Researcher: The target is a heme-binding protein from Alphaproteobacteria: MKMRRDIDFRAAHVCVEAAVSHGLRIGAPLAAAVVDGSARLTAFLRSGSAFVRSTEIAVNKAETAAGFRMETGALYGMVKDNAAVLEGLRSLPGAALFGGGVPIMFADEVIGAIGVSGGSEDQDIECARAGIAAIEALLAGESQAFGNERGLADD

The starting design is an 81-residue minibinder: SFEYLEYMSNEELNAYLRKLRRIERRLQRPRRRLARQIKEVGGGGEADRLKKQLFNVMMALIKVYMVIFQIKSILERRAAQ

Computed backbone of the complex, before any changes:
Amino acid sequence: MKMRRDIDFRAAHVCVEAAVSHGLRIGAPLAAAVVDGSARLTAFLRSGSAFVRSTEIAVNKAETAAGFRMETGALYGMVKDNAAVLEGLRSLPGAALFGGGVPIMFADEVIGAIGVSGGSEDQDIECARAGIAAIEALLAGESQAFGNERGLADD
Amino acid sequence: SFEYLEYMSNEELNAYLRKLRRIERRLQRPRRRLARQIKEVGGGGEADRLKKQLFNVMMALIKVYMVIFQIKSILERRAAQ
Repeated sequence: MKMRRDIDFRAAHVCVEAAVSHGLRIGAPLAAAVVDGSARLTAFLRSGSAFVRSTEIAVNKAETAAGFRMETGALYGMVKDNAAVLEGLRSLPGAALFGGGVPIMFADEVIGAIGVSGGSEDQDIECARAGIAAIEALLAGESQAFGNERGLADD
Repeated sequence: SFEYLEYMSNEELNAYLRKLRRIERRLQRPRRRLARQIKEVGGGGEADRLKKQLFNVMMALIKVYMVIFQIKSILERRAAQ
């Protein structure tokens, strides 16, 4: 059954590598995690100098972004003035409510998410987007290769 | 509180998850429509009215996702036992 697509491990690997590499270029040693559309951890990479807690936080951001289908910072922005909802979110184990978790989109569907931790909030977001940017051409290439034969992918 | 979910069997939780996914899909249609309409209008009072409607849809989606998140957490914990 092909009703839902998940990010594959090769794209997930490229994504975390690009995010961590970008972090090193901007002086932010960090951890990056990619989960699939079901929030299962699919790839992880940490620079050697990233703090130990960055691992858990990166995974939490990825899981939250996938589960809520939105950036973790945007999720906080939506709920920050609703005390009951914010309290509910805080009661969820592993829910991350600050930036650095970003959904990975393909054909208007969430196929996964990346979570980045170890820099400032702005650095984490920048690196997450660098990771996604690195795989956009790959994802578009698969769509392009599938495009003229979308209904005939079995060809 | 999500404590009530702990009293449900795995079968009941999976049935509830399917219901929540149906609710989510029904909410995604107005979410996408409102987002498009806001872009088309650009600004002003009509955009503000549409943004209020979109906010309400997004809040409903967040509440649905909170329950789904907890159900998955419970099912994963039980599978590890």

What does the site look like?

Modeller: The structures and binding effects here, however plausible, are computed rather than measured. The binder's third helix covers a hydrophobic target patch that includes F68, M70, L75, M78, V79, V85, L89 and L92. Binder I62 and M66 pack broadly across it, with binder F69 alongside. On the binder's second helix, E24 forms a salt bridge with target R69.

Researcher: Call the best design so far the template. Is Q28E+F55A+Y65T predicted to bind more tightly than the starting design?

Modeller: Yes, more tightly, and it becomes the template. Binder E28 adds a salt bridge to target R69, and binder R21 no longer sits near that like charge. On helix 3, A55 only grazes target M78, while T65 keeps target F68 but gives up R69. Better charge pairing may outweigh the lost packing, though no replacement is isolated here.

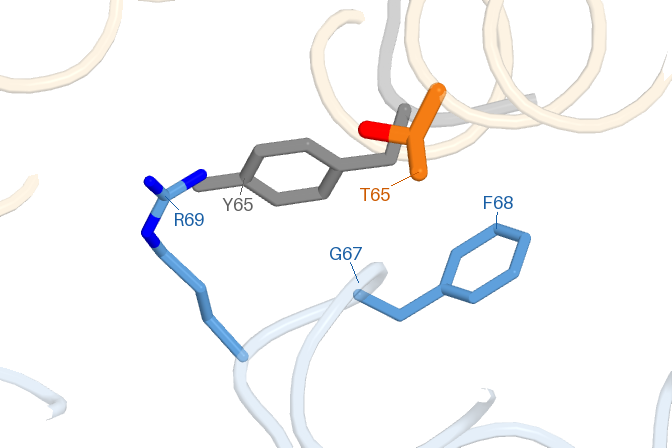
Y65T beside target G67, F68 and R69, with the old side chain gray, the new one orange and target residues blue. In every panel, a dashed line is a polar contact in that particular model; the text counts only contacts that most of the models share.

Researcher: In which direction does M58W+I62F+F69S push predicted binding?

Modeller: Sharply downward, and the pose changes. Binder W58 takes over much of the patch that I62 held, while F62 shifts to target T64, G67, F68 and L92. Binder S69 hydrogen-bonds to the backbone of target S38 instead of packing against F68 and L92. The added bulk may displace the helix.

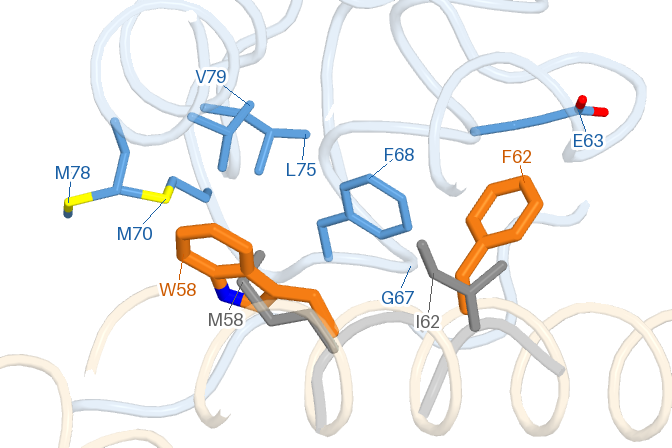
I62F and M58W near target F68, M70, L75 and M78, with the old binder laid onto the new pose.

Researcher: True or false: with T65Y, the binder is expected to bind less well than the template.

Modeller: False; it binds about as well in the prediction. Tyrosine keeps target F68 and regains R69, but the extra reach brings no clear benefit, so T65 stays.

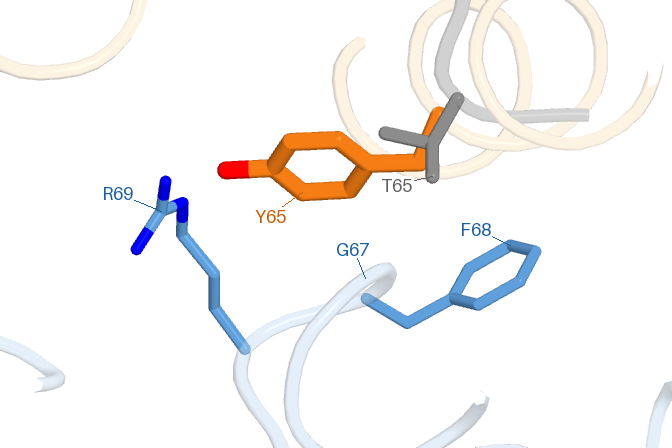
T65Y beside target G67, F68 and R69.

Researcher: Does E24Q+R32E+F69P give tighter modelled binding than the template?

Modeller: No, far weaker, in a different pose. Binder Q24 trades the salt bridge with target R69 for a hydrogen bond to the backbone of G67, and position 32 has no stable contact before or after. Binder P69 loses target F68 and L92. Proline lacks the backbone NH that a helix needs, so it may also distort helix 3.

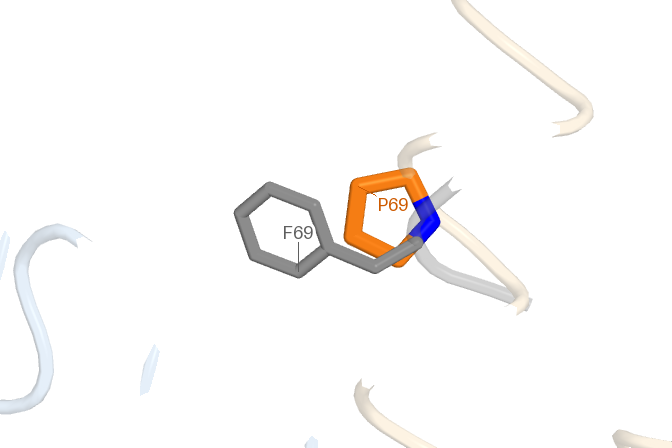
F69P, with the old binder laid onto the new pose and no target residue near enough to draw.

Researcher: Which way does I62F alone move computed binding?

Modeller: Steeply downward. The isoleucine nestles among target F68, M70, L75, M78 and V79, whereas the phenylalanine variant cannot be placed reliably. Both side chains are hydrophobic, which suggests that shape matters here and the rigid ring fits poorly.

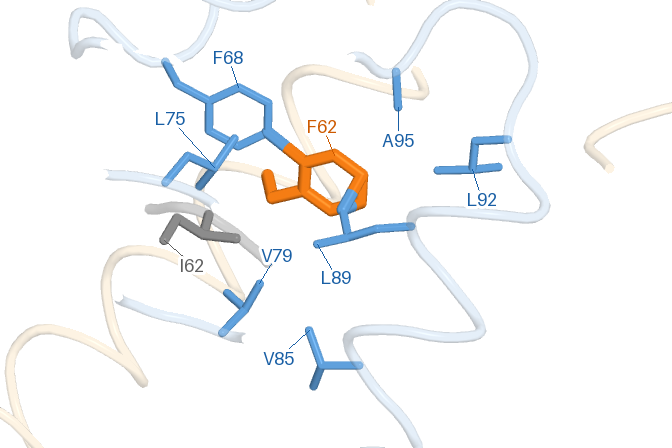
I62F among target F68, L75, V79 and L89.

Researcher: True or false: M58F+I62R+T65N weakens predicted binding.

Modeller: True, greatly, and no dependable pose emerges. In the template, binder M58 and T65 rest against target M78 and F68 respectively, flanking I62. Burying arginine's charge in that nonpolar patch is a likely cost, although the other replacements may contribute.

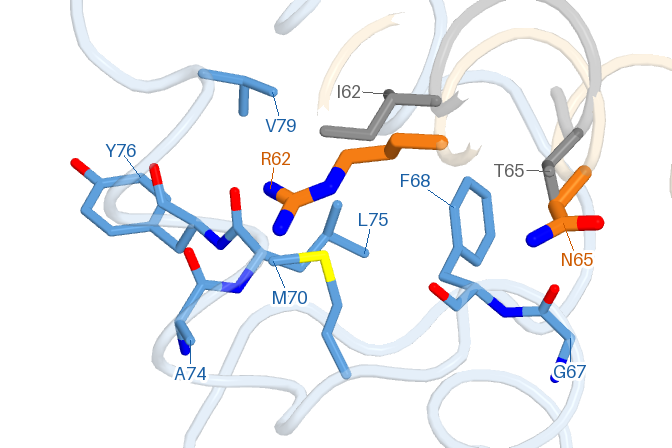
I62R and T65N near target F68, M70, L75 and V79, with the variant laid onto the template's pose.

Researcher: Is M58Y+I62L+Q70M expected to hold the target more tightly than the template does?

Modeller: No, much less tightly. Binder L62 retains target F68, M78 and V79 but loses M70 and L75, and binder Y58 only brushes M78. Binder M70 packs more closely against target L92 and P93 than glutamine does, without compensating. Leucine matches isoleucine in size, so branching may matter, but position 58 could share the blame.

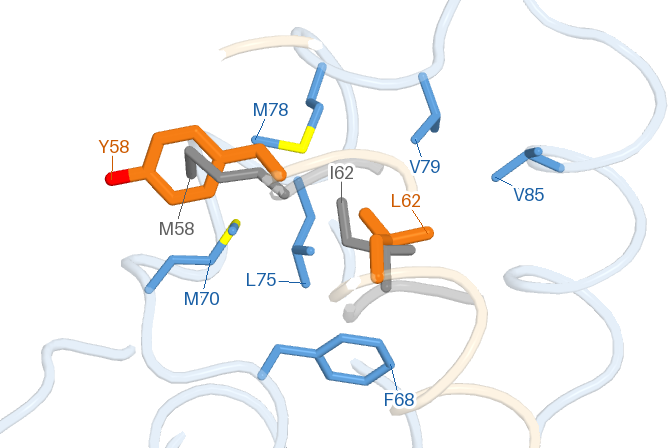
I62L and M58Y near target F68, M70, L75, M78 and V79.

Researcher: Where does F2E+E24D+R25E push modelled binding?

Modeller: Nowhere much, and the template stands. The binder's loop residue F2 lies against target G88 and L92, whereas E2 merely skims S91. Binder D24 preserves the salt bridge to target R69, position 25 still has no lasting contact, and binder F69 picks up target G67. The loop's packing appears dispensable in this combination.

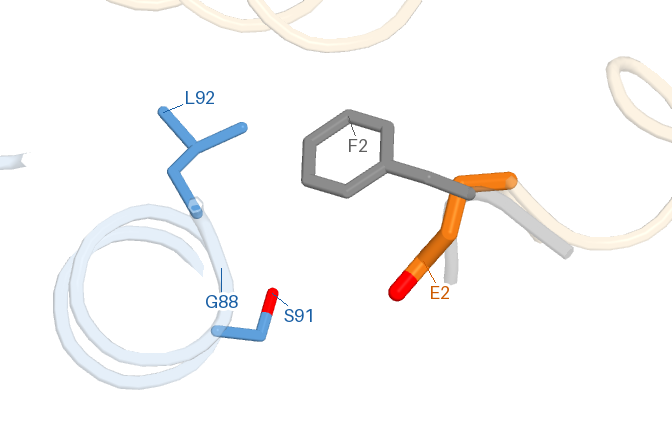
F2E beside target G88, S91 and L92.

Researcher: True or false: R25Y+E28I+Q70I falls short of the template in predicted binding.

Modeller: False; it is about level, and is not carried forward. Binder Y25 finds no steady partner, and I28 gives up the salt bridge to target R69. Binder I70 settles against target L92 and binder F69 gains G67, while binder F2 and M66 lose L92 and M59 loses V85. These gains and losses may cancel.

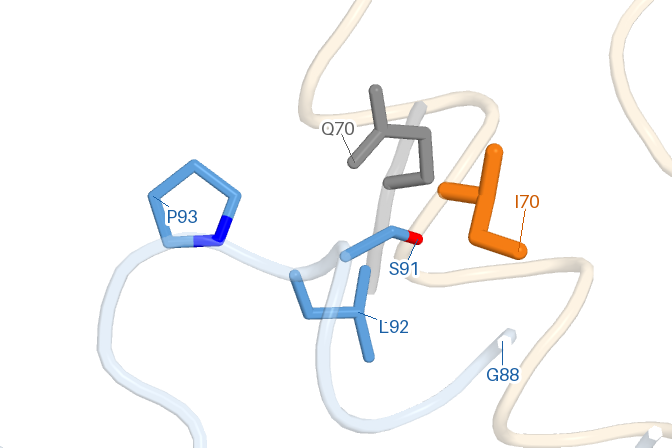
Q70I near target S91, L92 and P93.

Researcher: Does I62S+F69H+Q70K bind more tightly in the prediction?

Modeller: No, far less tightly, and its placement is uncertain. Binder I62 and F69 both pack against target F68 in the template, while Q70 is peripheral. A small serine and a more polar histidine probably leave too little hydrophobic surface to seat the helix.

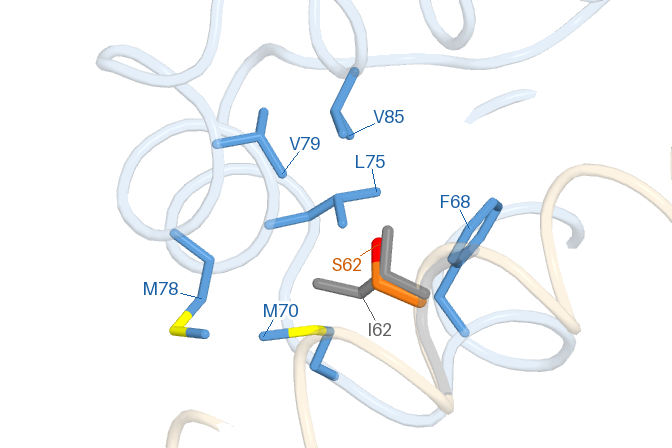
I62S among target F68, M70, L75, M78 and V79, with the variant laid onto the template's pose.

Researcher: In which direction does M66F send computed affinity?

Modeller: A long way down. Binder M66 spans target F68, V85, G88, L89 and L92, and phenylalanine loses F68 and V85. Binder F2 and M59 also lose contacts, although F69 gains target G67. Flexible methionine seems to follow this surface in a way that a flat ring cannot.

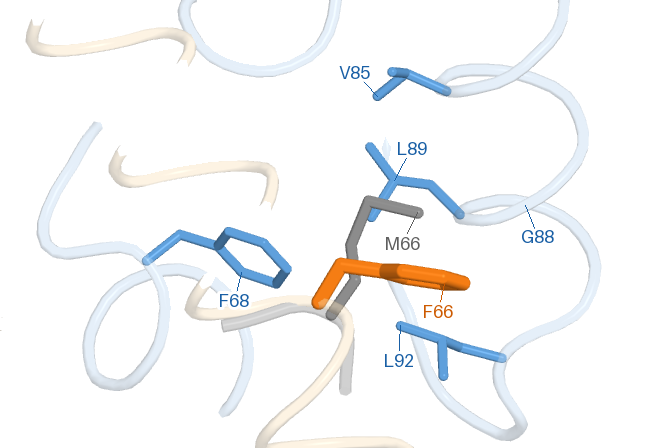
M66F among target F68, V85, G88, L89 and L92.

Researcher: True or false: with M59V+I62W+F69M, modelled binding no longer matches the template's.

Modeller: True, it is far weaker, with no trustworthy pose. The variant shortens binder M59, which reaches target V79 and V85, and removes the ring lying against target F68 and L92. Since phenylalanine alone fares badly at binder position 62, the still larger tryptophan is a plausible culprit.

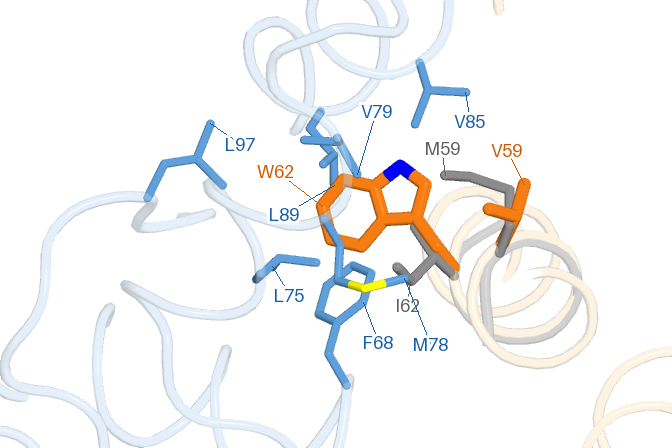
I62W and M59V near target F68, L75, V79 and V85, with the variant laid onto the template's pose.

Researcher: Is F69W predicted to bind more tightly than the template?

Modeller: Yes, and it becomes the new template. Tryptophan keeps target F68 and L92, extends to E63, T64, P93, G94 and A95, and hydrogen-bonds to the backbone of P93. This part of the site apparently has room for a larger ring, and the indole NH offers a donor that phenylalanine lacks. As the only replacement, it earns the credit.

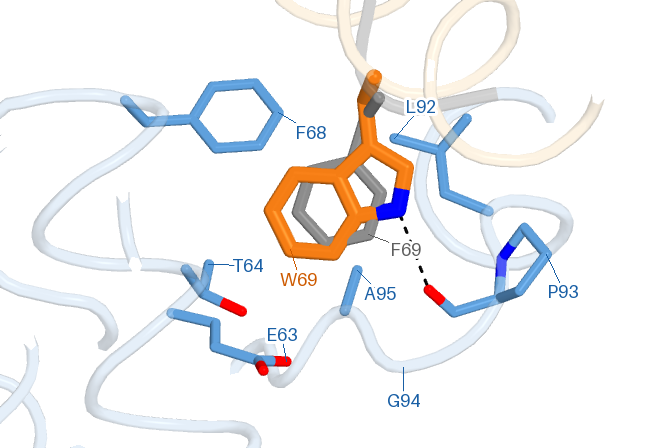
F69W among target E63, T64, F68, L92, P93, G94 and A95.

Researcher: Which way does E24Y+K63Y+M66W shift expected binding?

Modeller: Strongly downward, leaving no reliable pose. The variant removes the binder charge that pairs with target R69 and replaces binder K63, which only skims target V85. It also puts a bulky ring at binder position 66, where the M66F result suggests a poor fit.

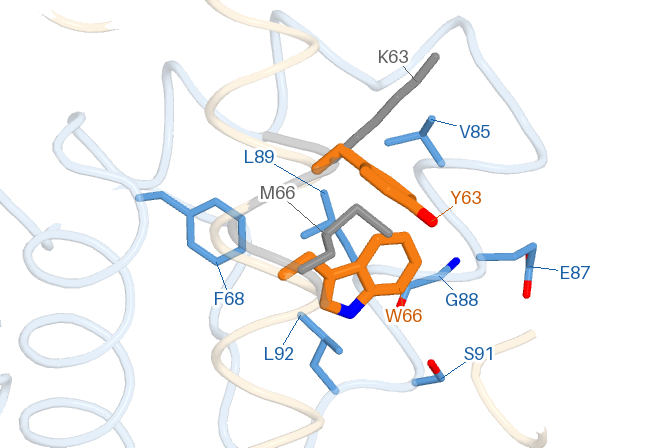
M66W and K63Y near target F68, V85, L89 and L92, with the variant laid onto the template's pose.

Researcher: True or false: E28Q lowers predicted affinity.

Modeller: False; it stays about the same, and the template is unchanged. In this template, binder E28 hardly reaches target R69, and glutamine does likewise, which may be why the charge matters little. Binder M58 gains target M70 without evident benefit.

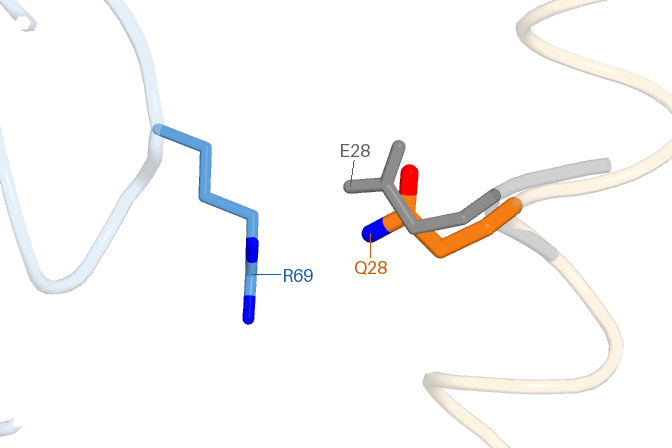
E28Q beside target R69.

Researcher: With W69 in the binder, does T65Y tighten modelled binding?

Modeller: No, it is about as tight, so T65 stays. As before, tyrosine adds target R69 to the contact with F68, and either side chain seems to serve.

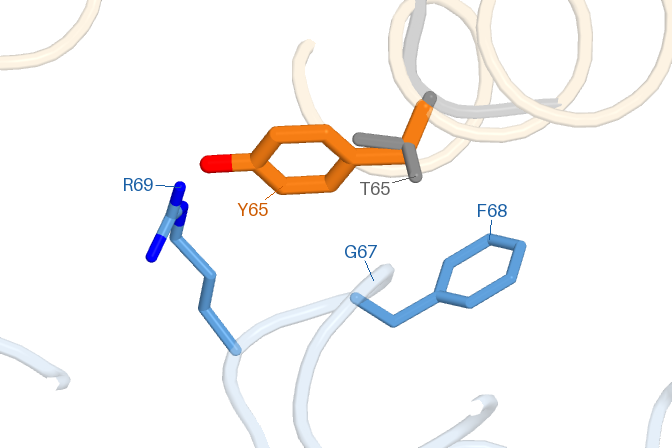
T65Y near target G67, F68 and R69.

Researcher: In which direction does E28Q+T65Y+Q70A push predicted binding?

Modeller: Upward, making it the template. Binder Q28 still grazes target R69, and Y65 adds packing against it. Binder A70 brushes only target L92, where glutamine also brushes P93. E28Q and T65Y are each neutral alone, which points to Q70A or to the combination. Alanine may steady the helix, but the contacts do not explain the gain.

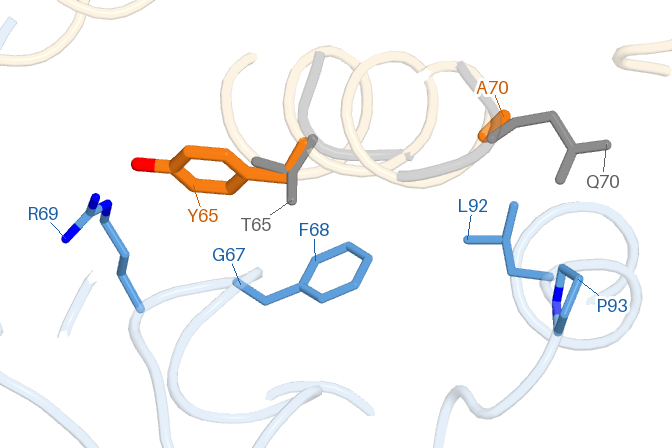
T65Y and Q70A near target F68, R69, L92 and P93.

Researcher: Which design is best overall?

Modeller: That last variant, with this sequence: SFEYLEYMSNEELNAYLRKLRRIERRLQRPRRRLARQIKEVGGGGEADRLKKQLANVMMALIKVYMVIWAIKSILERRAAQ

It is predicted to bind far better than the start, with a confidently modelled interface. Binder positions 28 and 65 are back to their starting residues, so the net change is F55A+F69W+Q70A.

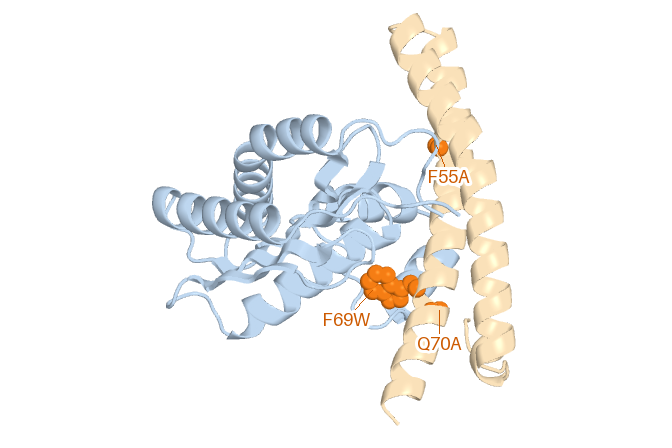
The final complex, with the target pale blue, the binder pale orange and the side chains that differ from the start as orange spheres.

Researcher: What does this target want from a binder?

Modeller: The predictions favor a hydrophobic helix face built on binder positions 62, 66 and 69. They prefer isoleucine at 62 for the patch around target L75, and flexible methionine at 66 to span target F68, V85 and L92. At 69 they prefer tryptophan, which packs along the target's L92 to A95 loop and hydrogen-bonds to its backbone.

Around that core, an acidic residue at binder position 24 pairs with target R69, and in the final design binder R32 pairs with target D108 and binder M59 covers target V85. Binder position 65 accepts threonine or tyrosine, 28 needs no charge, and alanine is compatible with 55 and 70.

The predictions disfavor aromatic rings at binder positions 62 and 66. Variants with leucine or a polar residue at 62, an aromatic at 58, or a residue smaller than phenylalanine at 69 also fare badly, though those replacements appear only in combinations.